How can a binder grip a surface made largely of β-strands, where small nonpolar side chains and backbone groups lie among charged residues? That is the problem posed by this site on NirD, the nitrite reductase small subunit from Actinomycetota. The binding effects and contacts described here come from predicted structures, not from measurements.

Target sequence: MIEVCAVDDVPLGEGRAATVAQRRIAIFHADSGWYALEDGCPHLGGPLSDGILADHCVVCPLHDRRFDLASGEALTDGEGVTAHRVEVRGDRVCVELAPARALASAA

Starting binder, a nanobody (VHH): QVQLQESGGGLVQPGGSLRLSCAASGRDSDFLVMGWFRQAPGKGREFVASIYWNDDITDYTDSVKGRFTISRDNAKNTMYLQMNNLKPEDTATYYCARSKSALEFYRGHGPDHWGQGTQVTVSS

Computed backbone of the complex, before any changes:
């Protein structure tokens, strides 16, 4: 697990970008908890950290692509993104990076 | 109250090497990352490299990958940047920085403390 920030660093309903171990990731503070995805939307690389949280997904800021926050699966056409595990330890947000490959298909 | 002081800059020929140091003074036990940025004349400040203070987790901008190595010596409260195979495009003022969080660090918006800078000039 790699520490990224304090819980208070990401307001509820918002996302933030970070680079951890050469990987660009997006951290989200949703109503249901904390999530982390690779930051680049697969289509054109738009930063998901700037996207809008809606229900259980994030909406890409450049296109109306939607990704599940927990799994990174595409809820619209196209390829999903890699999801990372998030654990809150005290007041710190920590991530465990998934292997460096895209979620290629359905579960 | 942290103060950061860079050293090790200078004039060097292309292909040469330099080692920058960033010494921190004052009490500080709550930062997470340190790193190097650089600013060439007429350009914005850009990210070069970063390191987690309690891990060996590093990041580098693409143009320096394989040539620059960031490191730390926690006992001396000092961070280093070993710059090998220097090129004229590496000419810049180099700044060290630190932050309590990894959020947005690479964009230069996350750092909460900056050094004064040290000049690196690469020319024949």

Numbering runs sequentially along each chain, without an antibody scheme. All mutations are in the binder, and each variant is compared with its parent sequence, the best design up to that point.

## Variant 1

Q: Binder Ser101, in CDR3, rests against target Cys5. What does p.Ser101Leu do?

A: Computed binding goes down sharply. No reliable complex emerges, perhaps because leucine needs more room than this spot offers.

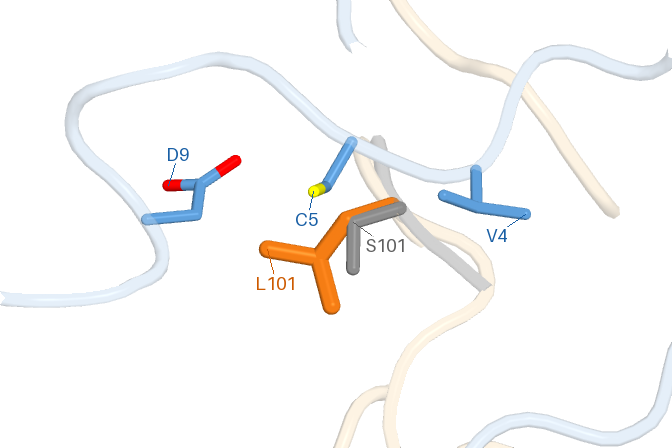
Position 101 in p.Ser101Leu, with the old side chain gray, the new one orange, and target Val4, Cys5 and Asp9 blue. Only one of the repeated predictions is pictured each time, with dashes for its possible hydrogen bonds; the discussion ignores those that don't recur across predictions.

## Variant 2

Q: Binder Leu103, in CDR3, contacts target Val4, Cys5, Asp9 and Arg16. How does p.Leu103Lys fare?

A: Predicted binding is far weaker, and the binding mode becomes uncertain. Lysine could in principle pair with Asp9, but probably brings its charge into a partly nonpolar patch beside Arg16.

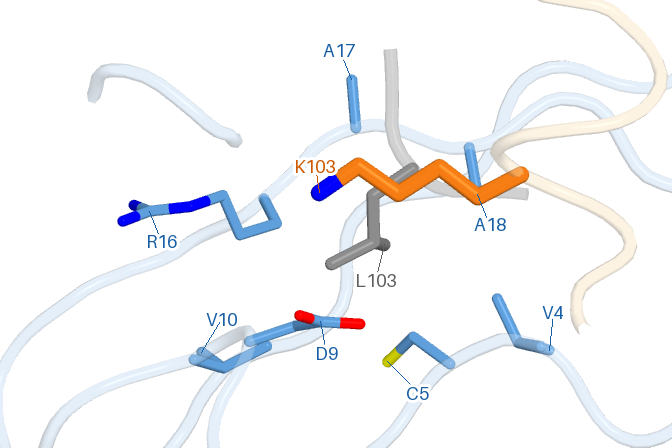
The p.Leu103Lys site with target Val4, Cys5, Asp9 and Arg16.

## Variant 3

Q: Binder Glu104, in CDR3, hydrogen-bonds to the backbone of target Ala17. What follows from p.Glu104Tyr?

A: The modelled interaction gets stronger. Tyrosine keeps that bonding and lies against target Arg16 and Ala17, although binder Leu103 loses touch with target Val4. An aromatic face suits arginine's flat, charged group, which may explain the gain. This becomes the parent sequence.

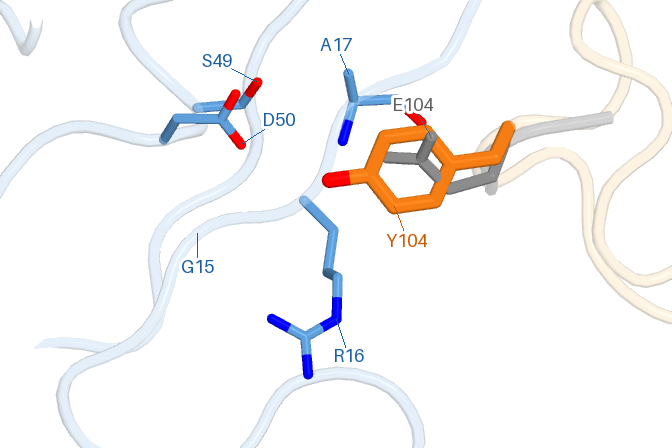
The p.Glu104Tyr site with target Arg16 and Ala17.

## Variant 4

Q: Binder Ser101 now only grazes target Val4, Cys5 and Asp9. What is the effect of p.Ser101Tyr?

A: It is predicted to impair binding severely, leaving no dependable pose. As with leucine, bulk is the likely problem: light contact need not mean spare room.

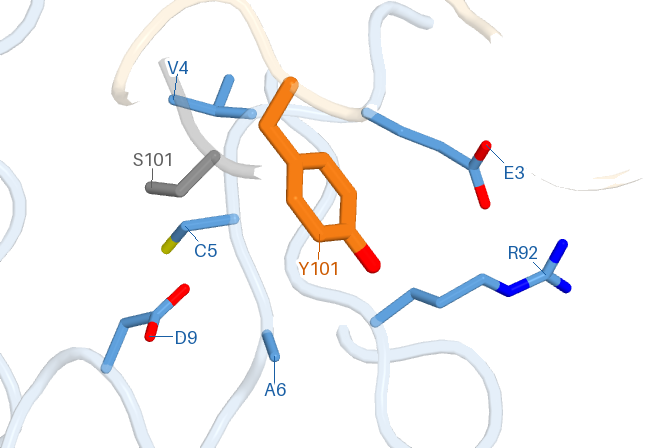
The p.Ser101Tyr site with target Val4, Cys5 and Asp9.

## Variant 5

Q: Binder Thr58, in CDR2, brushes target Ala21 and Gln22, while Tyr104 lies against target Arg16 and Ala17. What about p.Thr58Phe/p.Tyr104Glu?

A: The pair underperforms in silico. Phe58 remains peripheral, and Glu104 keeps the backbone bonding but gives up the ring's contacts, while binder Leu103 regains target Val4. Undoing the earlier gain could account for the drop, though Phe58 is not tested alone.

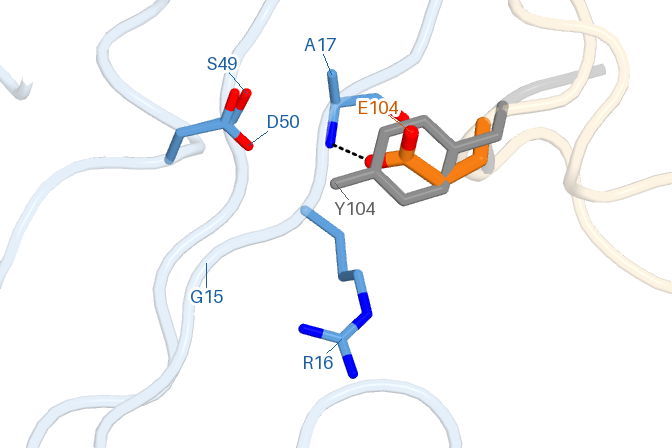
The p.Tyr104Glu site with target Arg16 and Ala17.

## Variant 6

Q: Binder Ala102, in CDR3, sits against target Val4, and their backbones are hydrogen-bonded. How does p.Ala102Trp affect binding?

A: The modelled interaction gets much weaker, with no trustworthy placement of the binder. Backbone pairing requires close approach, which tryptophan probably blocks.

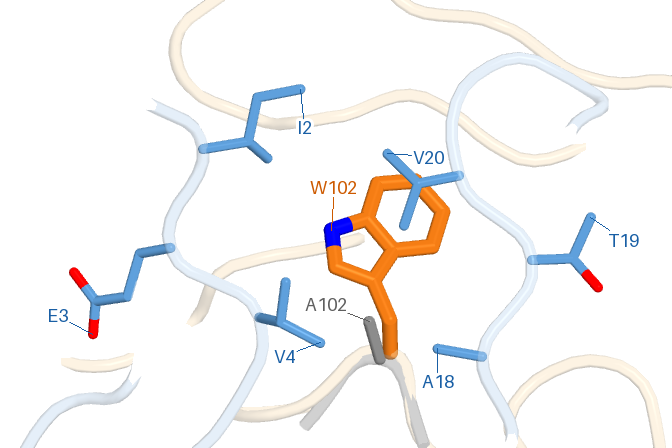
The p.Ala102Trp site with target Ile2, Val4 and Ala18.

## Variant 7

Q: In CDR2, binder Tyr52 covers target Ile2 and hydrogen-bonds to the Glu3 backbone, while Thr58 skims target Ala21 and Gln22. What does p.Tyr52Lys/p.Thr58Gln do?

A: Computed binding falls steeply, and no convincing complex is found. Losing the ring over Ile2 is a plausible cause, but the two mutations cannot be separated.

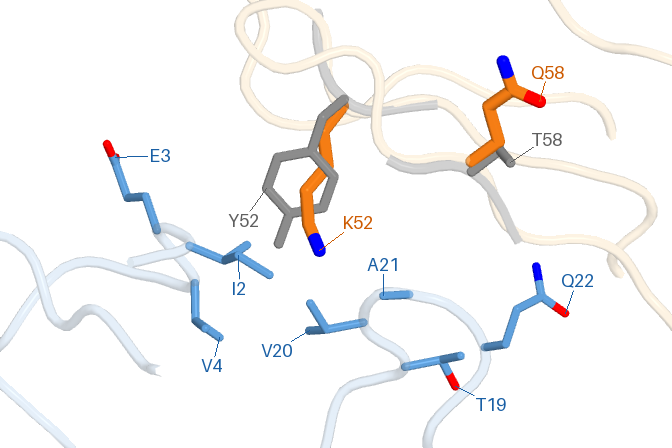
The p.Tyr52Lys/p.Thr58Gln variant laid onto the earlier design's pose, with target Ile2, Glu3, Ala21 and Gln22.

## Variant 8

Q: Binder Ser101 lightly touches target Val4, Cys5 and Asp9. What happens with p.Ser101Gln?

A: Predicted binding is weaker. Glutamine settles against Cys5 and Asp9, but binder Tyr104 loses a hydrogen bond to the target Ala17 backbone. A flexible, polar side chain seems easier to fit than leucine or tyrosine, yet may still nudge the loop.

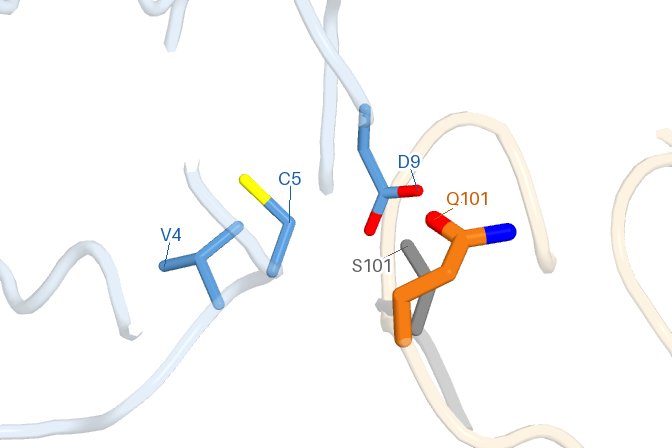
The p.Ser101Gln site with target Val4, Cys5 and Asp9.

## Variant 9

Q: Binder Asp59, in CDR2, leans on target Thr19 and Gln22. How does p.Asp59Ser compare?

A: Computed binding is essentially unchanged. Serine trades those contacts for a hydrogen bond to the Gln22 backbone, suggesting that a negative charge is dispensable here. The parent sequence keeps Asp59.

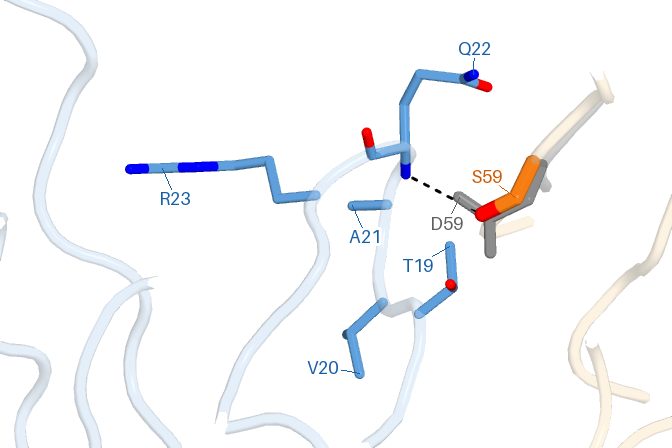
The p.Asp59Ser site with target Thr19 and Gln22.

## Variant 10

Q: Binder Leu32, in CDR1, nestles against target Glu3 and Val4. What comes of p.Leu32Tyr?

A: The variant underperforms badly in silico. Tyr32 makes no lasting contact, and hydrogen bonds vanish between binder Tyr52 and target Glu3 and between binder Lys100 and target Arg92. The larger ring may dislodge this side of the interface.

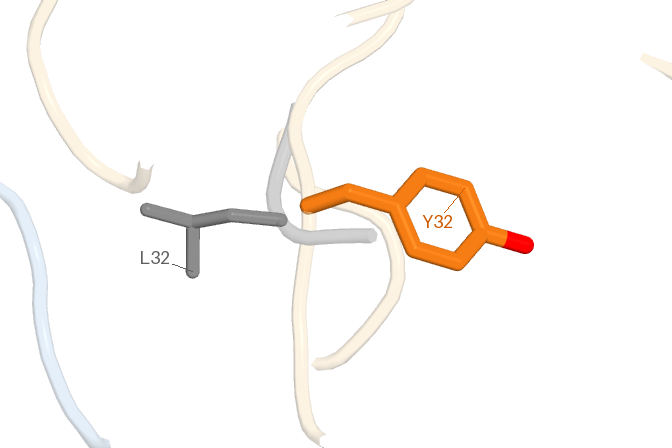
The p.Leu32Tyr site with the old binder laid onto the new pose and no target residue near enough to draw.

## Variant 11

Q: In CDR3, binder Leu103 contacts target Cys5, Asp9 and Arg16, and Tyr106 rests on target Ala18 and Arg24. What does p.Leu103Ile/p.Tyr106Glu do?

A: The modelled interaction stays about level. Ile103 retains Cys5 and Arg16, while Glu106 exchanges the ring's contacts for a hydrogen bond to target Thr19. Binder Ser101 gains a hydrogen bond to target Asp9, and binder Tyr104 loses one to target Ala17. Gains and losses may cancel, and neither mutation is kept.

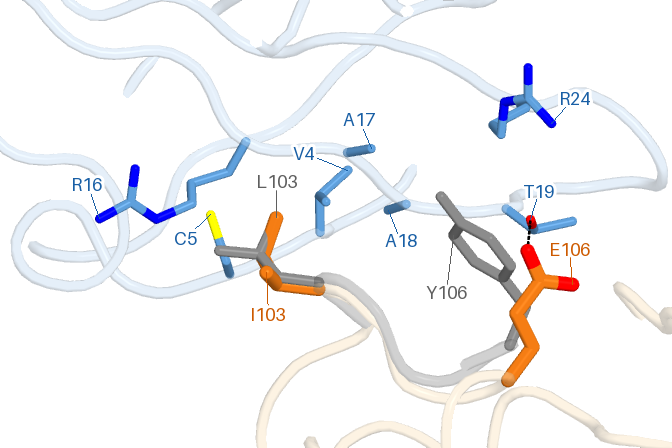
The p.Leu103Ile/p.Tyr106Glu sites with target Cys5, Arg16, Ala18, Thr19 and Arg24.

## Variant 12

Q: Binder Tyr106 lies over target Ala18 and Arg24. What is the effect of p.Tyr106Trp?

A: It is predicted to improve binding. Tryptophan keeps both contacts and also reaches target Ala17, so its broader ring probably covers this alanine and arginine surface more fully. Trp106 joins Tyr104 in the parent sequence.

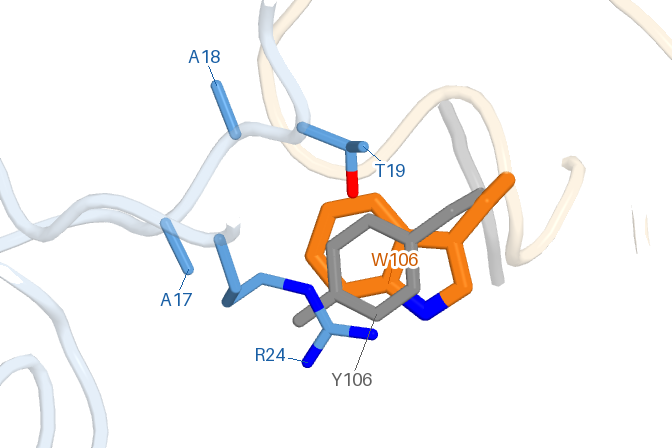
The p.Tyr106Trp site with target Ala17, Ala18 and Arg24.

## Variant 13

Q: Binder Tyr104 lies against target Arg16 and Ala17, and its backbone pairs with that of Ala17. How does p.Tyr104Asp fare?

A: Computed binding goes down. Only the backbone pairing survives. Despite its complementary charge, aspartate forms no salt bridge with Arg16 and seems too short to replace the ring.

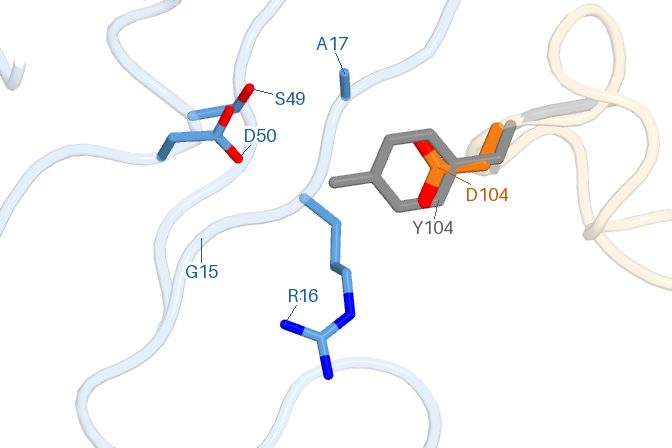
The p.Tyr104Asp site with target Arg16 and Ala17.

## Variant 14

Q: Binder Leu32 contacts target Glu3 and Val4, while Tyr52 covers target Ile2 and bonds to the Glu3 backbone. What follows from p.Leu32Met/p.Tyr52Glu?

A: Predicted binding is much weaker, and the binder cannot be placed with assurance. Glutamate would put a charge beside nonpolar Ile2 and near acidic Glu3, although methionine may share the blame.

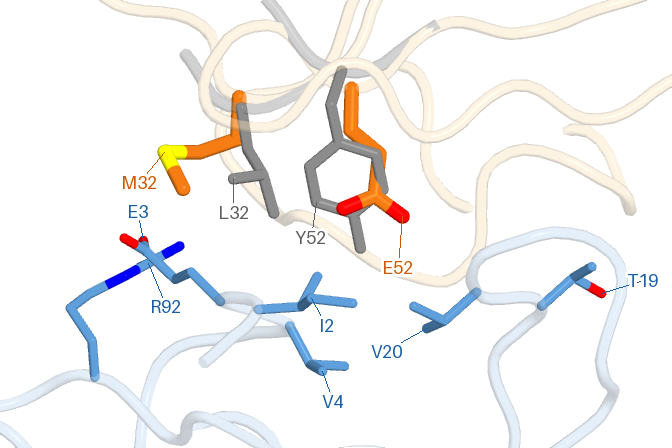
The p.Leu32Met/p.Tyr52Glu variant laid onto the earlier design's pose, with target Ile2, Glu3 and Val4.

## Variant 15

Q: The ring of binder Tyr104 meets target Arg16 and Ala17. What does p.Tyr104His do?

A: Computed binding drops heavily. Histidine keeps the backbone pairing but touches target Ala17 and Ala18 instead of Arg16. Binder Trp106 loses both alanines, and binder Asp59 loses target Gln22. The smaller ring appears to intrude on tryptophan's place, spreading the disruption.

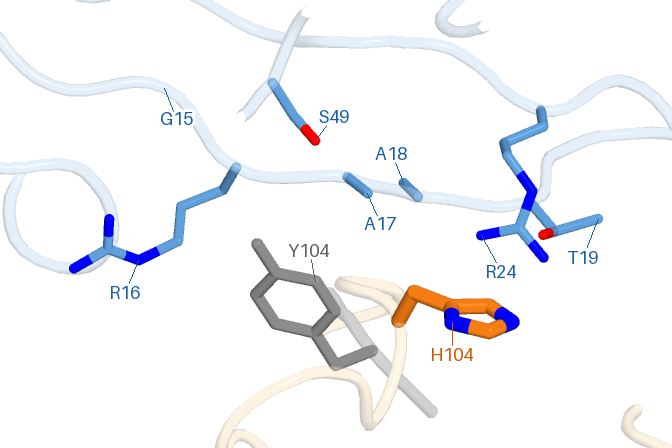
The p.Tyr104His site with target Arg16, Ala17 and Ala18.

## Variant 16

Q: Binder Asp59 touches target Thr19 and Gln22, and Tyr104 touches target Arg16 and Ala17. How does p.Asp59Glu/p.Tyr104Phe compare?

A: The modelled interaction gets weaker. Yet Phe104 keeps tyrosine's contacts, and Glu59 adds hydrogen bonds to the target Ala21 and Gln22 backbones and the Gln22 side chain. The contacts do not explain the loss, and either mutation could be responsible.

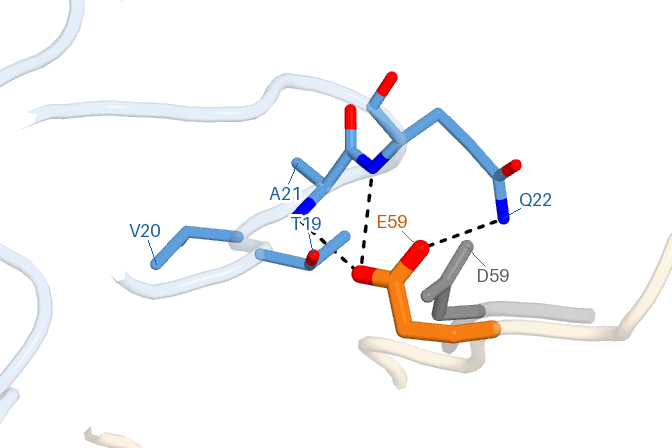
The p.Asp59Glu site with target Thr19, Ala21 and Gln22.

## Variant 17

Q: Binder Tyr104 combines backbone pairing at target Ala17 with side-chain contact at Arg16 and Ala17. What happens with p.Tyr104Leu?

A: Leucine underperforms in silico. The backbone pairing persists but the side-chain contacts disappear, suggesting that nonpolar character alone cannot replace tyrosine's shape and reach.

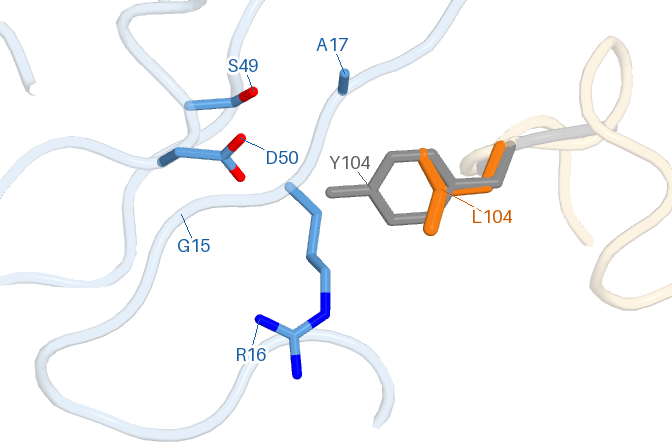
The p.Tyr104Leu site with target Arg16 and Ala17.

## Variant 18

Q: Binder Val33, in CDR1, and Asp55, in CDR2, make no persistent contact with the target. What does p.Val33Leu/p.Asp55Ile do?

A: The pair outperforms its parent in silico. Neither new residue engages the target consistently, so contacts offer no explanation. An effect on loop shape or overall charge is conceivable, but neither mutation can be credited alone. Both enter the parent sequence.

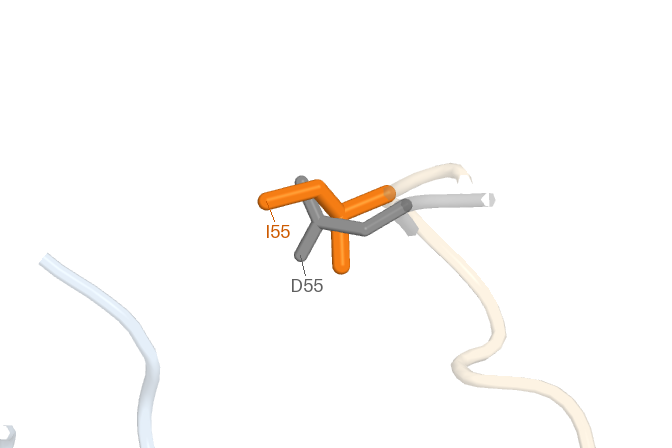
The p.Asp55Ile site, with no target residue near enough to draw.

## Variant 19

Q: Binder Met34, in CDR1, has no regular target contact, while Tyr104 lies against target Arg16 and Ala17 and bonds to the Ala17 backbone. What is the effect of p.Met34Glu/p.Tyr104Asp?

A: It is predicted to impair binding greatly. Asp104 retains only the backbone pairing, and Glu34 stays off the target. The drop exceeds that from p.Tyr104Asp alone on an earlier parent, so glutamate may add harm by charging a position that usually faces the nanobody core.

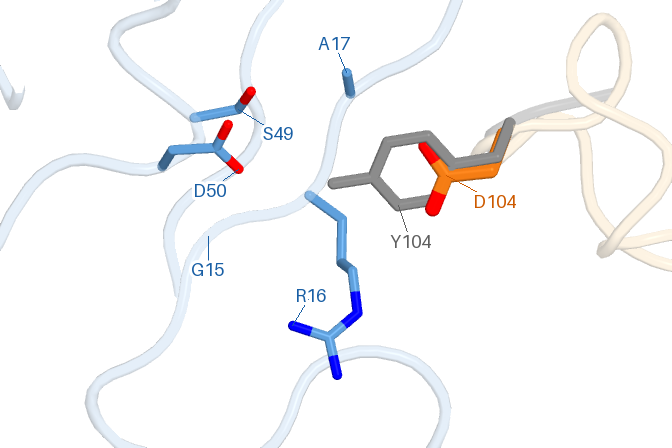
The p.Tyr104Asp site with target Arg16 and Ala17.

## What this target wants

The best design overall is variant 18, carrying p.Val33Leu/p.Asp55Ile/p.Glu104Tyr/p.Tyr106Trp. Its predicted binding is far stronger than that of the starting nanobody, and its interface is modelled with confidence.

Final sequence: QVQLQESGGGLVQPGGSLRLSCAASGRDSDFLLMGWFRQAPGKGREFVASIYWNIDITDYTDSVKGRFTISRDNAKNTMYLQMNNLKPEDTATYYCARSKSALYFWRGHGPDHWGQGTQVTVSS

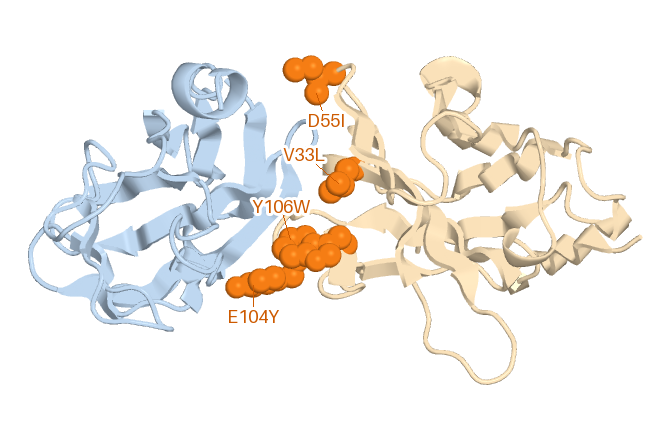
The whole final complex, with the target pale blue, the binder pale orange and the side chains that differ from the start as orange spheres.

The predictions favor a CDR3 that pairs its backbone with the target's strands, joining binder Ala102 to target Val4 and binder Tyr104 to target Ala17, with a further hydrogen bond from the binder Lys100 backbone to target Arg92. Along this loop they favor small residues at 101 and 102 and an aliphatic one at 103, against target Cys5 and Arg16. Large aromatics do best beyond that: tyrosine at 104 against target Arg16, and tryptophan at 106 over target Ala17, Ala18 and Arg24.

Outside CDR3, they favor keeping binder Leu32 against target Glu3 and Val4, and binder Tyr52 on target Ile2, which the unmutated binder Ile57 also touches. Binder position 59, beside target Gln22, accepts aspartate or serine. Binder Leu33 and Ile55 are favored as a pair, for unclear reasons.

The predictions argue against bulk at binder positions 32, 101 and 102, lysine at 103, and acidic residues, leucine or especially histidine at 104. Charged residues at 52 and 34 also look risky, although they appear only alongside other mutations.